# Designing an antibody Fv against a DUF2442 domain-containing protein

Target, a DUF2442 domain-containing protein from Alphaproteobacteria: MFESVIKAKHIDGYKIWLTFDDGSAGEIDLTRSLKNRGGVFRPLRNMEYFKKFKIENDTLSWNNGADLAPEFLYEMLKKETKNKTNLTKHA

Starting Fv, with VH and VL each numbered sequentially: VH: QVQLVQSGGGLVQPGGSLRVSCAASGFNSRKSWMDWVRQAPGKGFEWVGRSRKETDGFTTEYAASVRGRFTISRHTSEDLLYLELNTVKTEDTAVYFCARLHIIYRGNGPPQVYLAIWGQGTMVTVSS VL: DIQMTQSPSSVSASVGDRVIITCRASQGINNYLAWYQQKPGRAPRLLIYDASTLESGVPSRFSGRGSGTEFTLTINSLQPEDFATYYCQQARSSPLTFGGGTKVEIK

Backbone model:
């Protein structure tokens, strides 16, 4: 299966509104994704650098070579922070 | 140009069956969620059902008024969407529209769905 | 099921007029509302989703407002191509439900 990111807009903090080529759209929150990633992702912890994302090769990308797989972003779009919150309440 | 082209329909007697087809142009409909919606003559719209996309297993959902009588399916190799109307009743008389969905995921429940692109409509008349 | 009620059922207007159409939900639907335009014998066209977001290619004379249970579609400076029937649709819960329509006619 092939989903492509065709549009991205910064919302607030590490939240981005994404639009995919299958007609899906919505907000994702990259806070957790960036917290434990190293290498080329470390500069993304700086908010001014994070905001300079672009769409390249059908996904979110940054000038330092960091990118996120479209499949990862799509699954994140479908999986919600609510699921994490519910698990915390039950744990 | 992105569009939906419908075919099929016509006159059918109560208790009969027929199929309406929907073909995508300018996009891969198998990669999209698709709805069927109907409009009785001179009336508003009623949602009929939904087919999710190929990677969701083409799972379906139906309005209570048609569940068990109508079937939504896909032609796996030709990007066609079908609506099979079985055991039809006079209240099924309507123009049937297929639509490509705009889906908004918000992270706190089921996504919101809007009907972004509509086919031209297919008249189905159920009459003795 | 969420019932959607539109008013007025019809309006007669002249080119250049401002037209306001109201849609009311039987329960709160946040801003999960769309507006569609349908001309006789034609497929509907999505104008607005999420109550106020204009679909691509839709003229800016169309605008939407509202949240909760009450919503409006406004057509500023009505044009000849705007004579049509307009429908709202809630996207809060399944099944999707529509308003009864508002026919905008030439005066």
């Amino acid at each position: 299966m092939f989903e492509s990111v065709i549009k991205a807009k910064h919302i607030d903090g590490y939240k981005i509104w994404l639009t995919f080529d299958d007609g899906s759209a919505g907000e994702i929150d990259l806070t957790r994704s960036l917290k434990n990633r190293g290498g080329v992702f470390r500069p993304l912890r700086n908010m001014e650098y994070f905001k300079k994302f672009k769409i390249e090769n059908d996904t979110l990308s940054w000038n330092n070579g960091a990118d996120l797989a479209p499949e990862f972003l799509y699954e994140m779009l479908k999986k919600e922070t609510k699921n994490k919150t519910n698990l915390t309440k039950h744990a | 140009q992105v569009q939906l082209v419908q075919s099929g329909g016509g006159l059918v007697q109560p208790g009969g069956s027929l199929r309406v087809s929907c073909a995508a142009s300018g996009f891969n409909s198998r990669k999209s969620w698709m709805d069927w919606v109907r409009q009785a003559p001179g009336k508003g719209f009623e949602w009929v059902g939904r087919s999710r996309k190929e990677t969701d297993g083409f799972t379906t959902e139906y309005a209570a008024s048609v569940r068990g009588r109508f079937t939504i399916s896909r032609h796996t190799s030709e990007d066609l969407l079908y609506l099979e109307l079985n055991t039809v009743k006079t209240e099924d008389t309507a123009v049937y529209f297929c639509a490509r969905l705009h889906i908004i995921y918000r992270g706190n429940g089921p996504p919101q769905v809007y009907l972004a692109i509509w086919g031209q409509g297919t008249m189905v008349t159920v009459s003795s | 099921d969420i019932q959607m009620t539109q008013s007025p059922s019809s309006v007669s207007a002249s080119v250049g007029d401002r037209v306001i159409i109201t849609c009311r939900a039987s329960q709160g639907i946040n801003n999960y509302l769309a507006w569609y335009q349908q001309k006789p014998g034609r497929a509907p066209r999505l104008l607005i989703y999420d109550a106020s977001t204009l679909e691509s290619g839709v003229p800016s004379r169309f605008s939407g407002r509202g949240s909760g249970t009450e919503f409006t579609l406004t057509i500023n400076s009505l044009q000849p191509e705007d004579f049509a029937t307009y429908y709202c649709q809630q996207a809060r819960s399944s099944p999707l439900t529509f308003g009864g329509g508002t026919k905008v006619e030439i005066k």

All structures and outcomes here are computed predictions, not laboratory measurements.

## CDR-H1 and CDR-H3

Is binding to the target enhanced by the VH Y105Q variant?

Prediction: No, diminished. The mutation trades an aromatic ring in CDR-H3 for a polar amide. Neither the starting design nor the variant docks reliably, so no contact explains the decline.

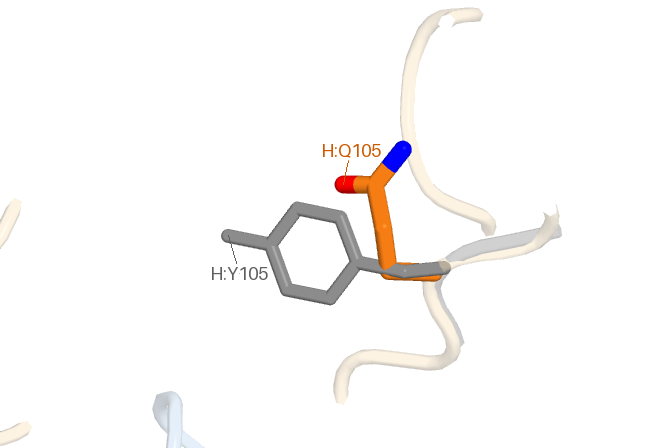
VH Y105Q, with the old binder overlaid on the new pose and no target residue near enough to draw; close-ups show old side chains in gray, new ones in orange and target residues in blue. Only one of the repeated predictions is pictured each time, with dashes for its possible hydrogen bonds; some don't hold up in repeat predictions, and the text doesn't count them.

Does VH W33R bring about stronger binding than that of the baseline, the best design so far?

Prediction: No, binding weakens. A flexible positive side chain replaces a broad ring in CDR-H1, and the Fv's placement remains uncertain.

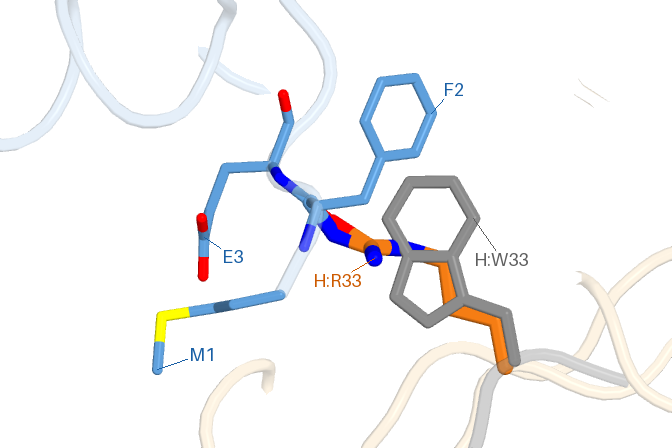
VH W33R beside target M1, F2 and E3, with the old binder overlaid on the new pose.

I only have budget for variants predicted to improve binding. Does VH R106D qualify?

Prediction: It doesn't; binding goes down. This reverses a charge in CDR-H3, but without a dependable model of the complex, no particular repulsion can be blamed.

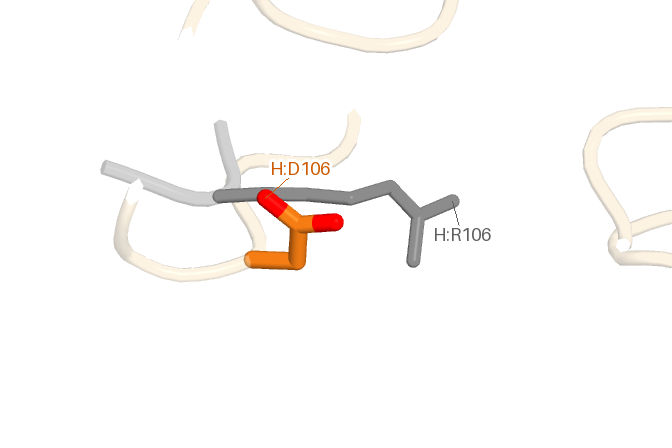
VH R106D, with the old binder overlaid on the new pose and no target residue in range.

Does VH S32H confer improved recognition of the target?

Prediction: No, recognition worsens. Histidine adds bulk to CDR-H1 without settling the Fv on any site.

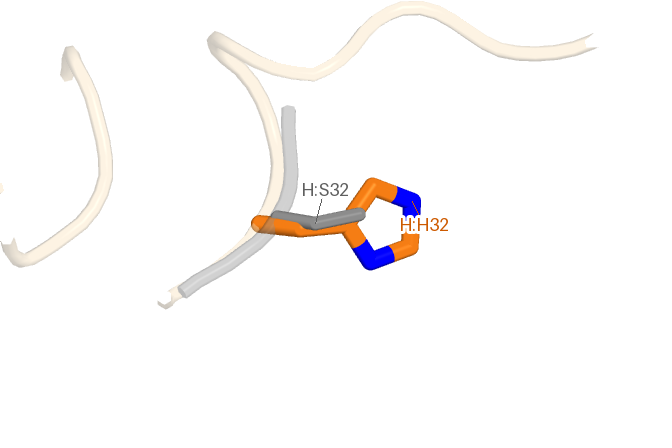
VH S32H, with the old binder overlaid on the new pose and no target residue nearby.

Is binding enhanced by the VH L101N variant?

Prediction: No, diminished. A hydrophobic residue near the base of CDR-H3 becomes polar. That might disturb the loop, though the docking is too uncertain to tell.

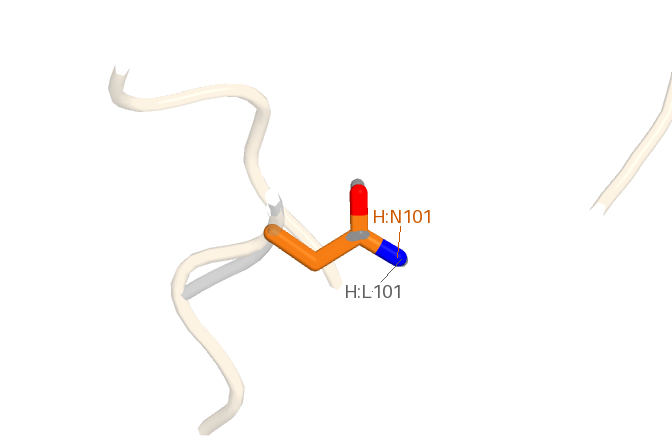
VH L101N, with the old binder overlaid on the new pose and no target residue in range.

Does VH Y105D bring about stronger binding than the baseline's?

Prediction: No, binding weakens, and the starting design remains the baseline. There are still no trustworthy contacts. Aspartate and glutamine both fare worse than tyrosine, which suggests this position prefers a large, less polar side chain.

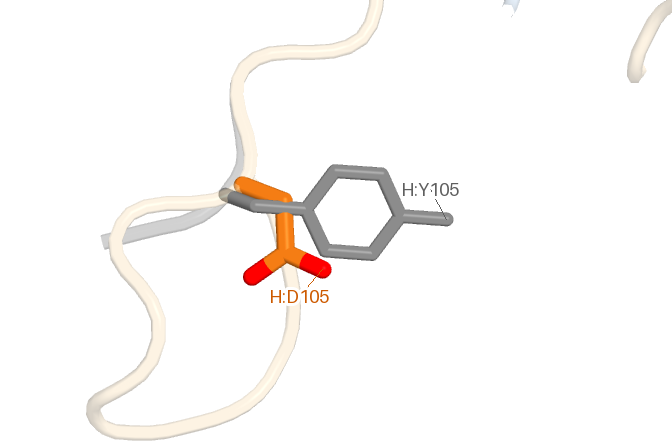
VH Y105D, with the old binder overlaid on the new pose and no target residue nearby.

## CDR-H2 and the tip of CDR-H3

On a budget reserved for predicted gains, does VH K53R/Y105F/G107Q qualify?

Prediction: It qualifies; binding goes up, and this becomes the baseline. A well-defined complex now emerges. In CDR-H2, VH R53 forms salt bridges with target E3 and D22, and both hydrogen-bonds to and rests against target Y74. Arginine's flat, charged end suits this mix of acids and a ring.

In CDR-H3, VH F105 nestles against target S24, L77 and K78, while its backbone pairs with that of target A25, a strand residue. VH Q107 only grazes target E27 and E80. The mutations arrive together, so none can take individual credit.

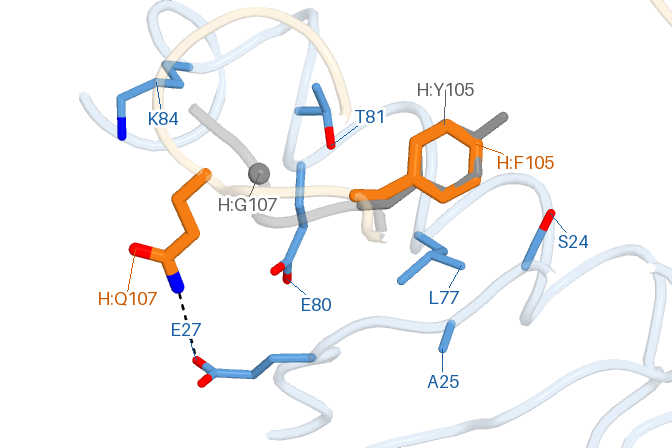
VH Y105F and G107Q with target S24, A25, E27, L77, E80, T81 and K84.

Does VH N108L confer improved recognition?

Prediction: No, recognition worsens sharply. VH N108 has no persistent target contact, yet with leucine the Fv no longer docks reliably. Asparagine readily supports turns, so it may be shaping CDR-H3.

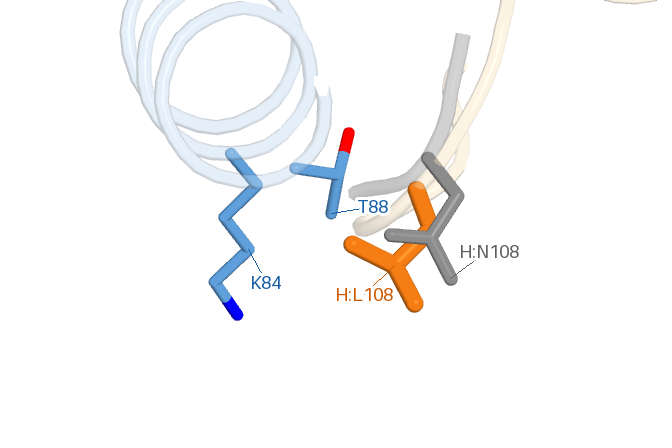
VH N108L with target K84 and T88.

Is binding enhanced by the VH D56E variant?

Prediction: Yes, enhanced, and the mutation is kept. Both acids form a salt bridge from CDR-H2 to target K78, and VH W33 now hydrogen-bonds to target Y74. Glutamate's extra reach may ease the salt bridge's geometry enough to offset its approach to the like-charged target E75.

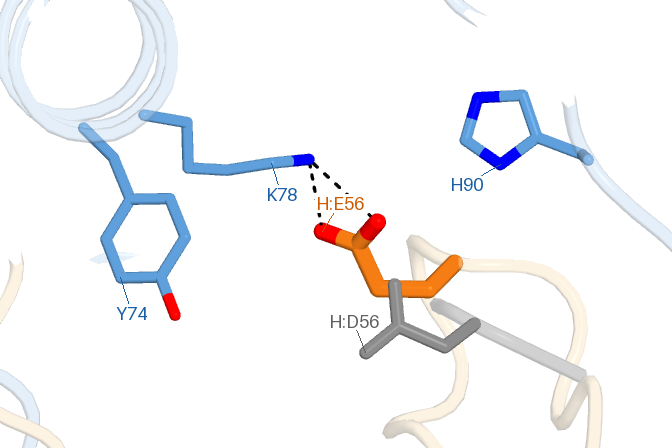
VH D56E with target Y74, K78 and H90.

## CDR-H1 and the stem of CDR-H3

Does VH W33N bring about stronger binding than the baseline's?

Prediction: Yes, stronger binding results, giving a new baseline. Asparagine gives up tryptophan's hydrogen bond to target Y74 and finds no lasting partner. Elsewhere, VH E54 gains contact with target F2, VH H102 with target G23, and VH F105 with target Y74. Hydrogen bonds from VH R100 and I103 to the backbone of target D21 and G23, respectively, disappear. Removing the bulky ring may let the surrounding loops seat better.

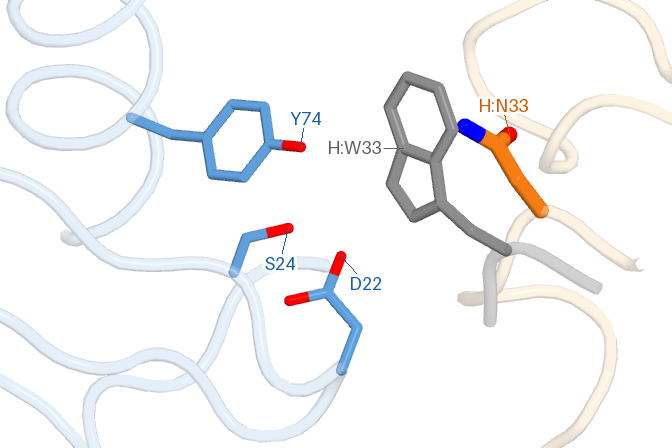
VH W33N with target D22, S24 and Y74.

If I can only fund variants expected to bind better, does VH L101F qualify?

Prediction: It doesn't; binding goes down steeply. Leucine merely brushes target D22, phenylalanine makes no regular target contact, and VH P111 loses touch with target H90. These small changes hardly explain the drop. Since asparagine also fares worse here, leucine's size and shape may support the loop.

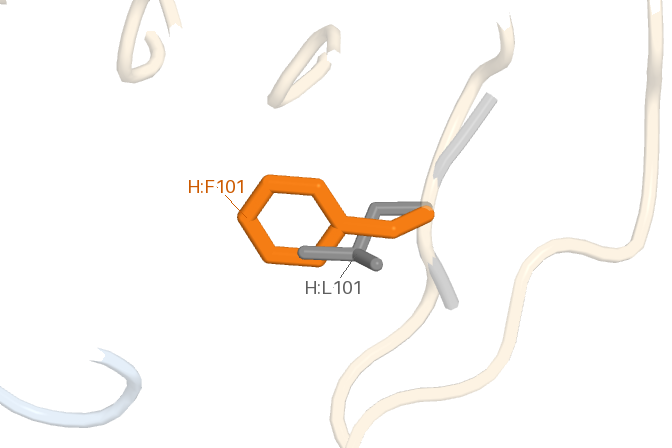
VH L101F, with no target residue close enough to draw.

Does VH F105Y confer improved recognition?

Prediction: No; recognition is essentially unaffected, and phenylalanine stays. Tyrosine loses contact with target Y74 but still lies against target S24, L77, K78 and T81 and keeps the backbone bond to target A25. Either ring seems to fit, so removing the hydroxyl is unlikely to explain the earlier triple variant's gain by itself.

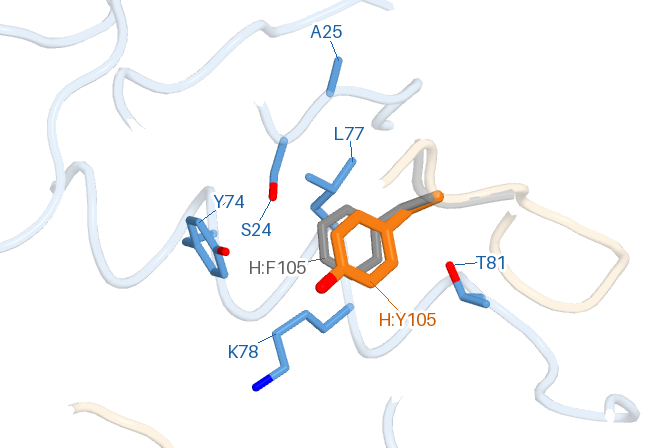
VH F105Y with target S24, A25, Y74, L77, K78 and T81.

## CDR-L3

Is binding enhanced by the VL R92I variant?

Prediction: Yes, enhanced, and it is carried forward. Arginine skims target K89, H90 and A91, whereas isoleucine has no sustained contact. VH P111 and V113 also part from target H90 and A91, respectively. No new contact accounts for the gain, though removing a positive charge near target K89 may help.

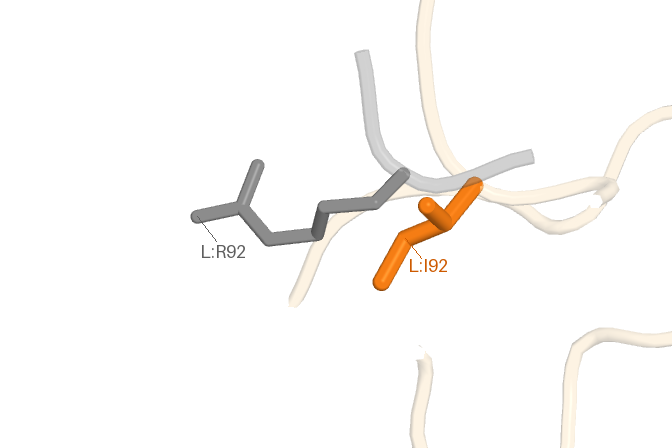
VL R92I, with no target residue close enough to draw.

## The heavy-chain loops around the target's N-terminal region

Does VH E54D bring about stronger binding than the baseline's?

Prediction: No, binding weakens. Glutamate in CDR-H2 leans on target F2, while the shorter aspartate only just reaches target M1. VH K31 and T55 also leave target F2, and VH R53 stops packing against target Y74. VH P111 gains contact with target T81, apparently too little to compensate. With the charge unchanged, side-chain length is the likely issue.

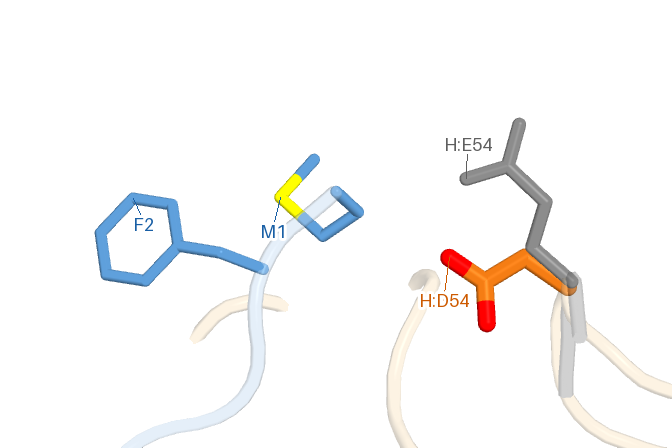
VH E54D with target M1 and F2.

With money only for predicted improvements, does VH N33R qualify?

Prediction: It doesn't; binding is flat, so asparagine stays. Unlike asparagine, arginine engages the target, with a salt bridge to D22 and hydrogen bonds to S24 and Y74. VH R50, R53 and R100 gain contacts too. However, the new charge sits near target K78, and VH E54 loses target F2, so gains and costs may cancel. Arginine also fails to help here in the starting design.

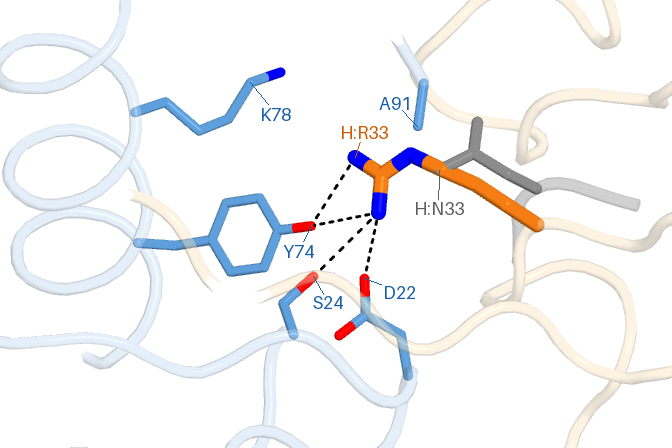
VH N33R with target D22, S24, Y74, K78 and A91.

Does VH H102F confer improved recognition?

Prediction: No, recognition worsens greatly. Both rings touch target G23, but the Fv shifts. VH K31, E54 and T55 all lose target F2, VH K31 now presses on target D21 and D22, and VH R53 approaches the like-charged target K78. The smaller, polar histidine may be needed to seat CDR-H3 here.

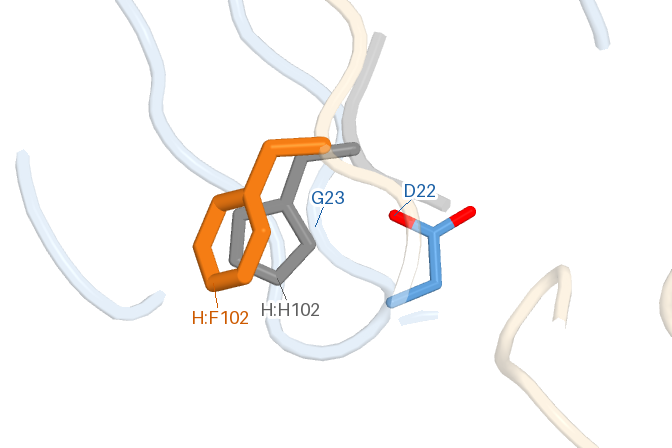
VH H102F with target D22 and G23.

## CDR-H3 and the target's C-terminal loop

Is binding enhanced by the VH G109K variant?

Prediction: Yes, enhanced, and it joins the baseline. Glycine makes only glancing contact with target T81 and K84, while lysine forms a backbone-to-backbone hydrogen bond with target K82. VH R50 gains a hydrogen bond to the backbone of target N86, and VH R52 settles against target L87 and T88. No salt bridge appears, so the benefit may come from restraining a flexible loop.

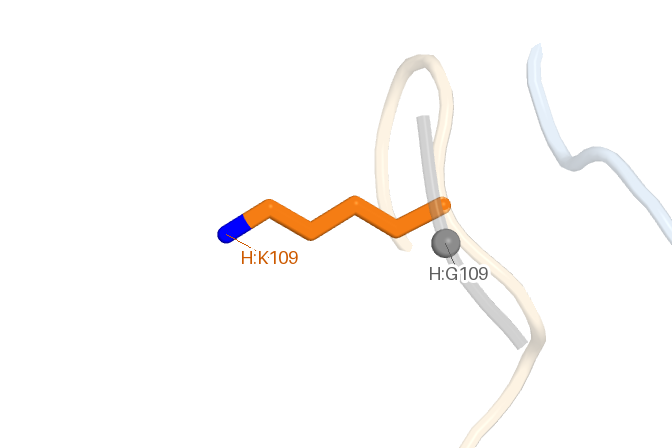
VH G109K, with no target residue close enough to draw.

## The assembled interface

The best design overall carries VH W33N/K53R/D56E/Y105F/G107Q/G109K and VL R92I. It is predicted to bind far better than the starting Fv, through a confidently modelled interface.

Final sequence: VH: QVQLVQSGGGLVQPGGSLRVSCAASGFNSRKSNMDWVRQAPGKGFEWVGRSRRETEGFTTEYAASVRGRFTISRHTSEDLLYLELNTVKTEDTAVYFCARLHIIFRQNKPPQVYLAIWGQGTMVTVSS VL: DIQMTQSPSSVSASVGDRVIITCRASQGINNYLAWYQQKPGRAPRLLIYDASTLESGVPSRFSGRGSGTEFTLTINSLQPEDFATYYCQQAISSPLTFGGGTKVEIK

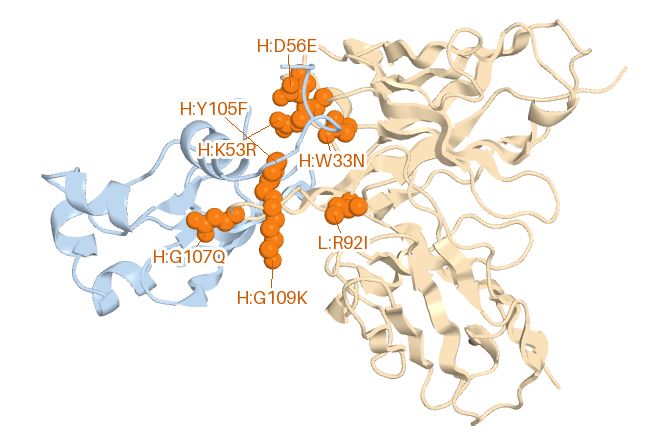
The final complex, with the target in pale blue, the binder in pale orange and side chains that differ from the start as orange spheres.

What does this target want from a binder?

The predictions favor an interface carried by VH. Its I103 and F105 pair their backbones with target A25, VH I104 covers target W17, and an aromatic ring at VH 105, phenylalanine or tyrosine, lies against target S24, L77, K78 and T81. Charges are matched by VH R53 facing target E3 and D22, VH K31 facing target D21, and VH E56 facing target K78. Glutamate is preferred to aspartate at both VH 54 and 56, with VH E54 joining R30, K31 and T55 around target F2.

The target's C-terminal region takes backbone hydrogen bonds from VH R50, R52, N108 and K109, and nonpolar contact at L87 from VH I103, P111 and V113. Asparagine at VH 33 and isoleucine at VL 92 are favored despite making no steady contact.

The predictions argue against glutamine or aspartate at VH 105, aspartate at VH 106, histidine at VH 32 and asparagine at VH 101, though these are tested only in a poorly docked design. They count most heavily against replacing VH L101 or H102 with phenylalanine, or VH N108 with leucine, suggesting that the shape of CDR-H3 matters more than added hydrophobic bulk.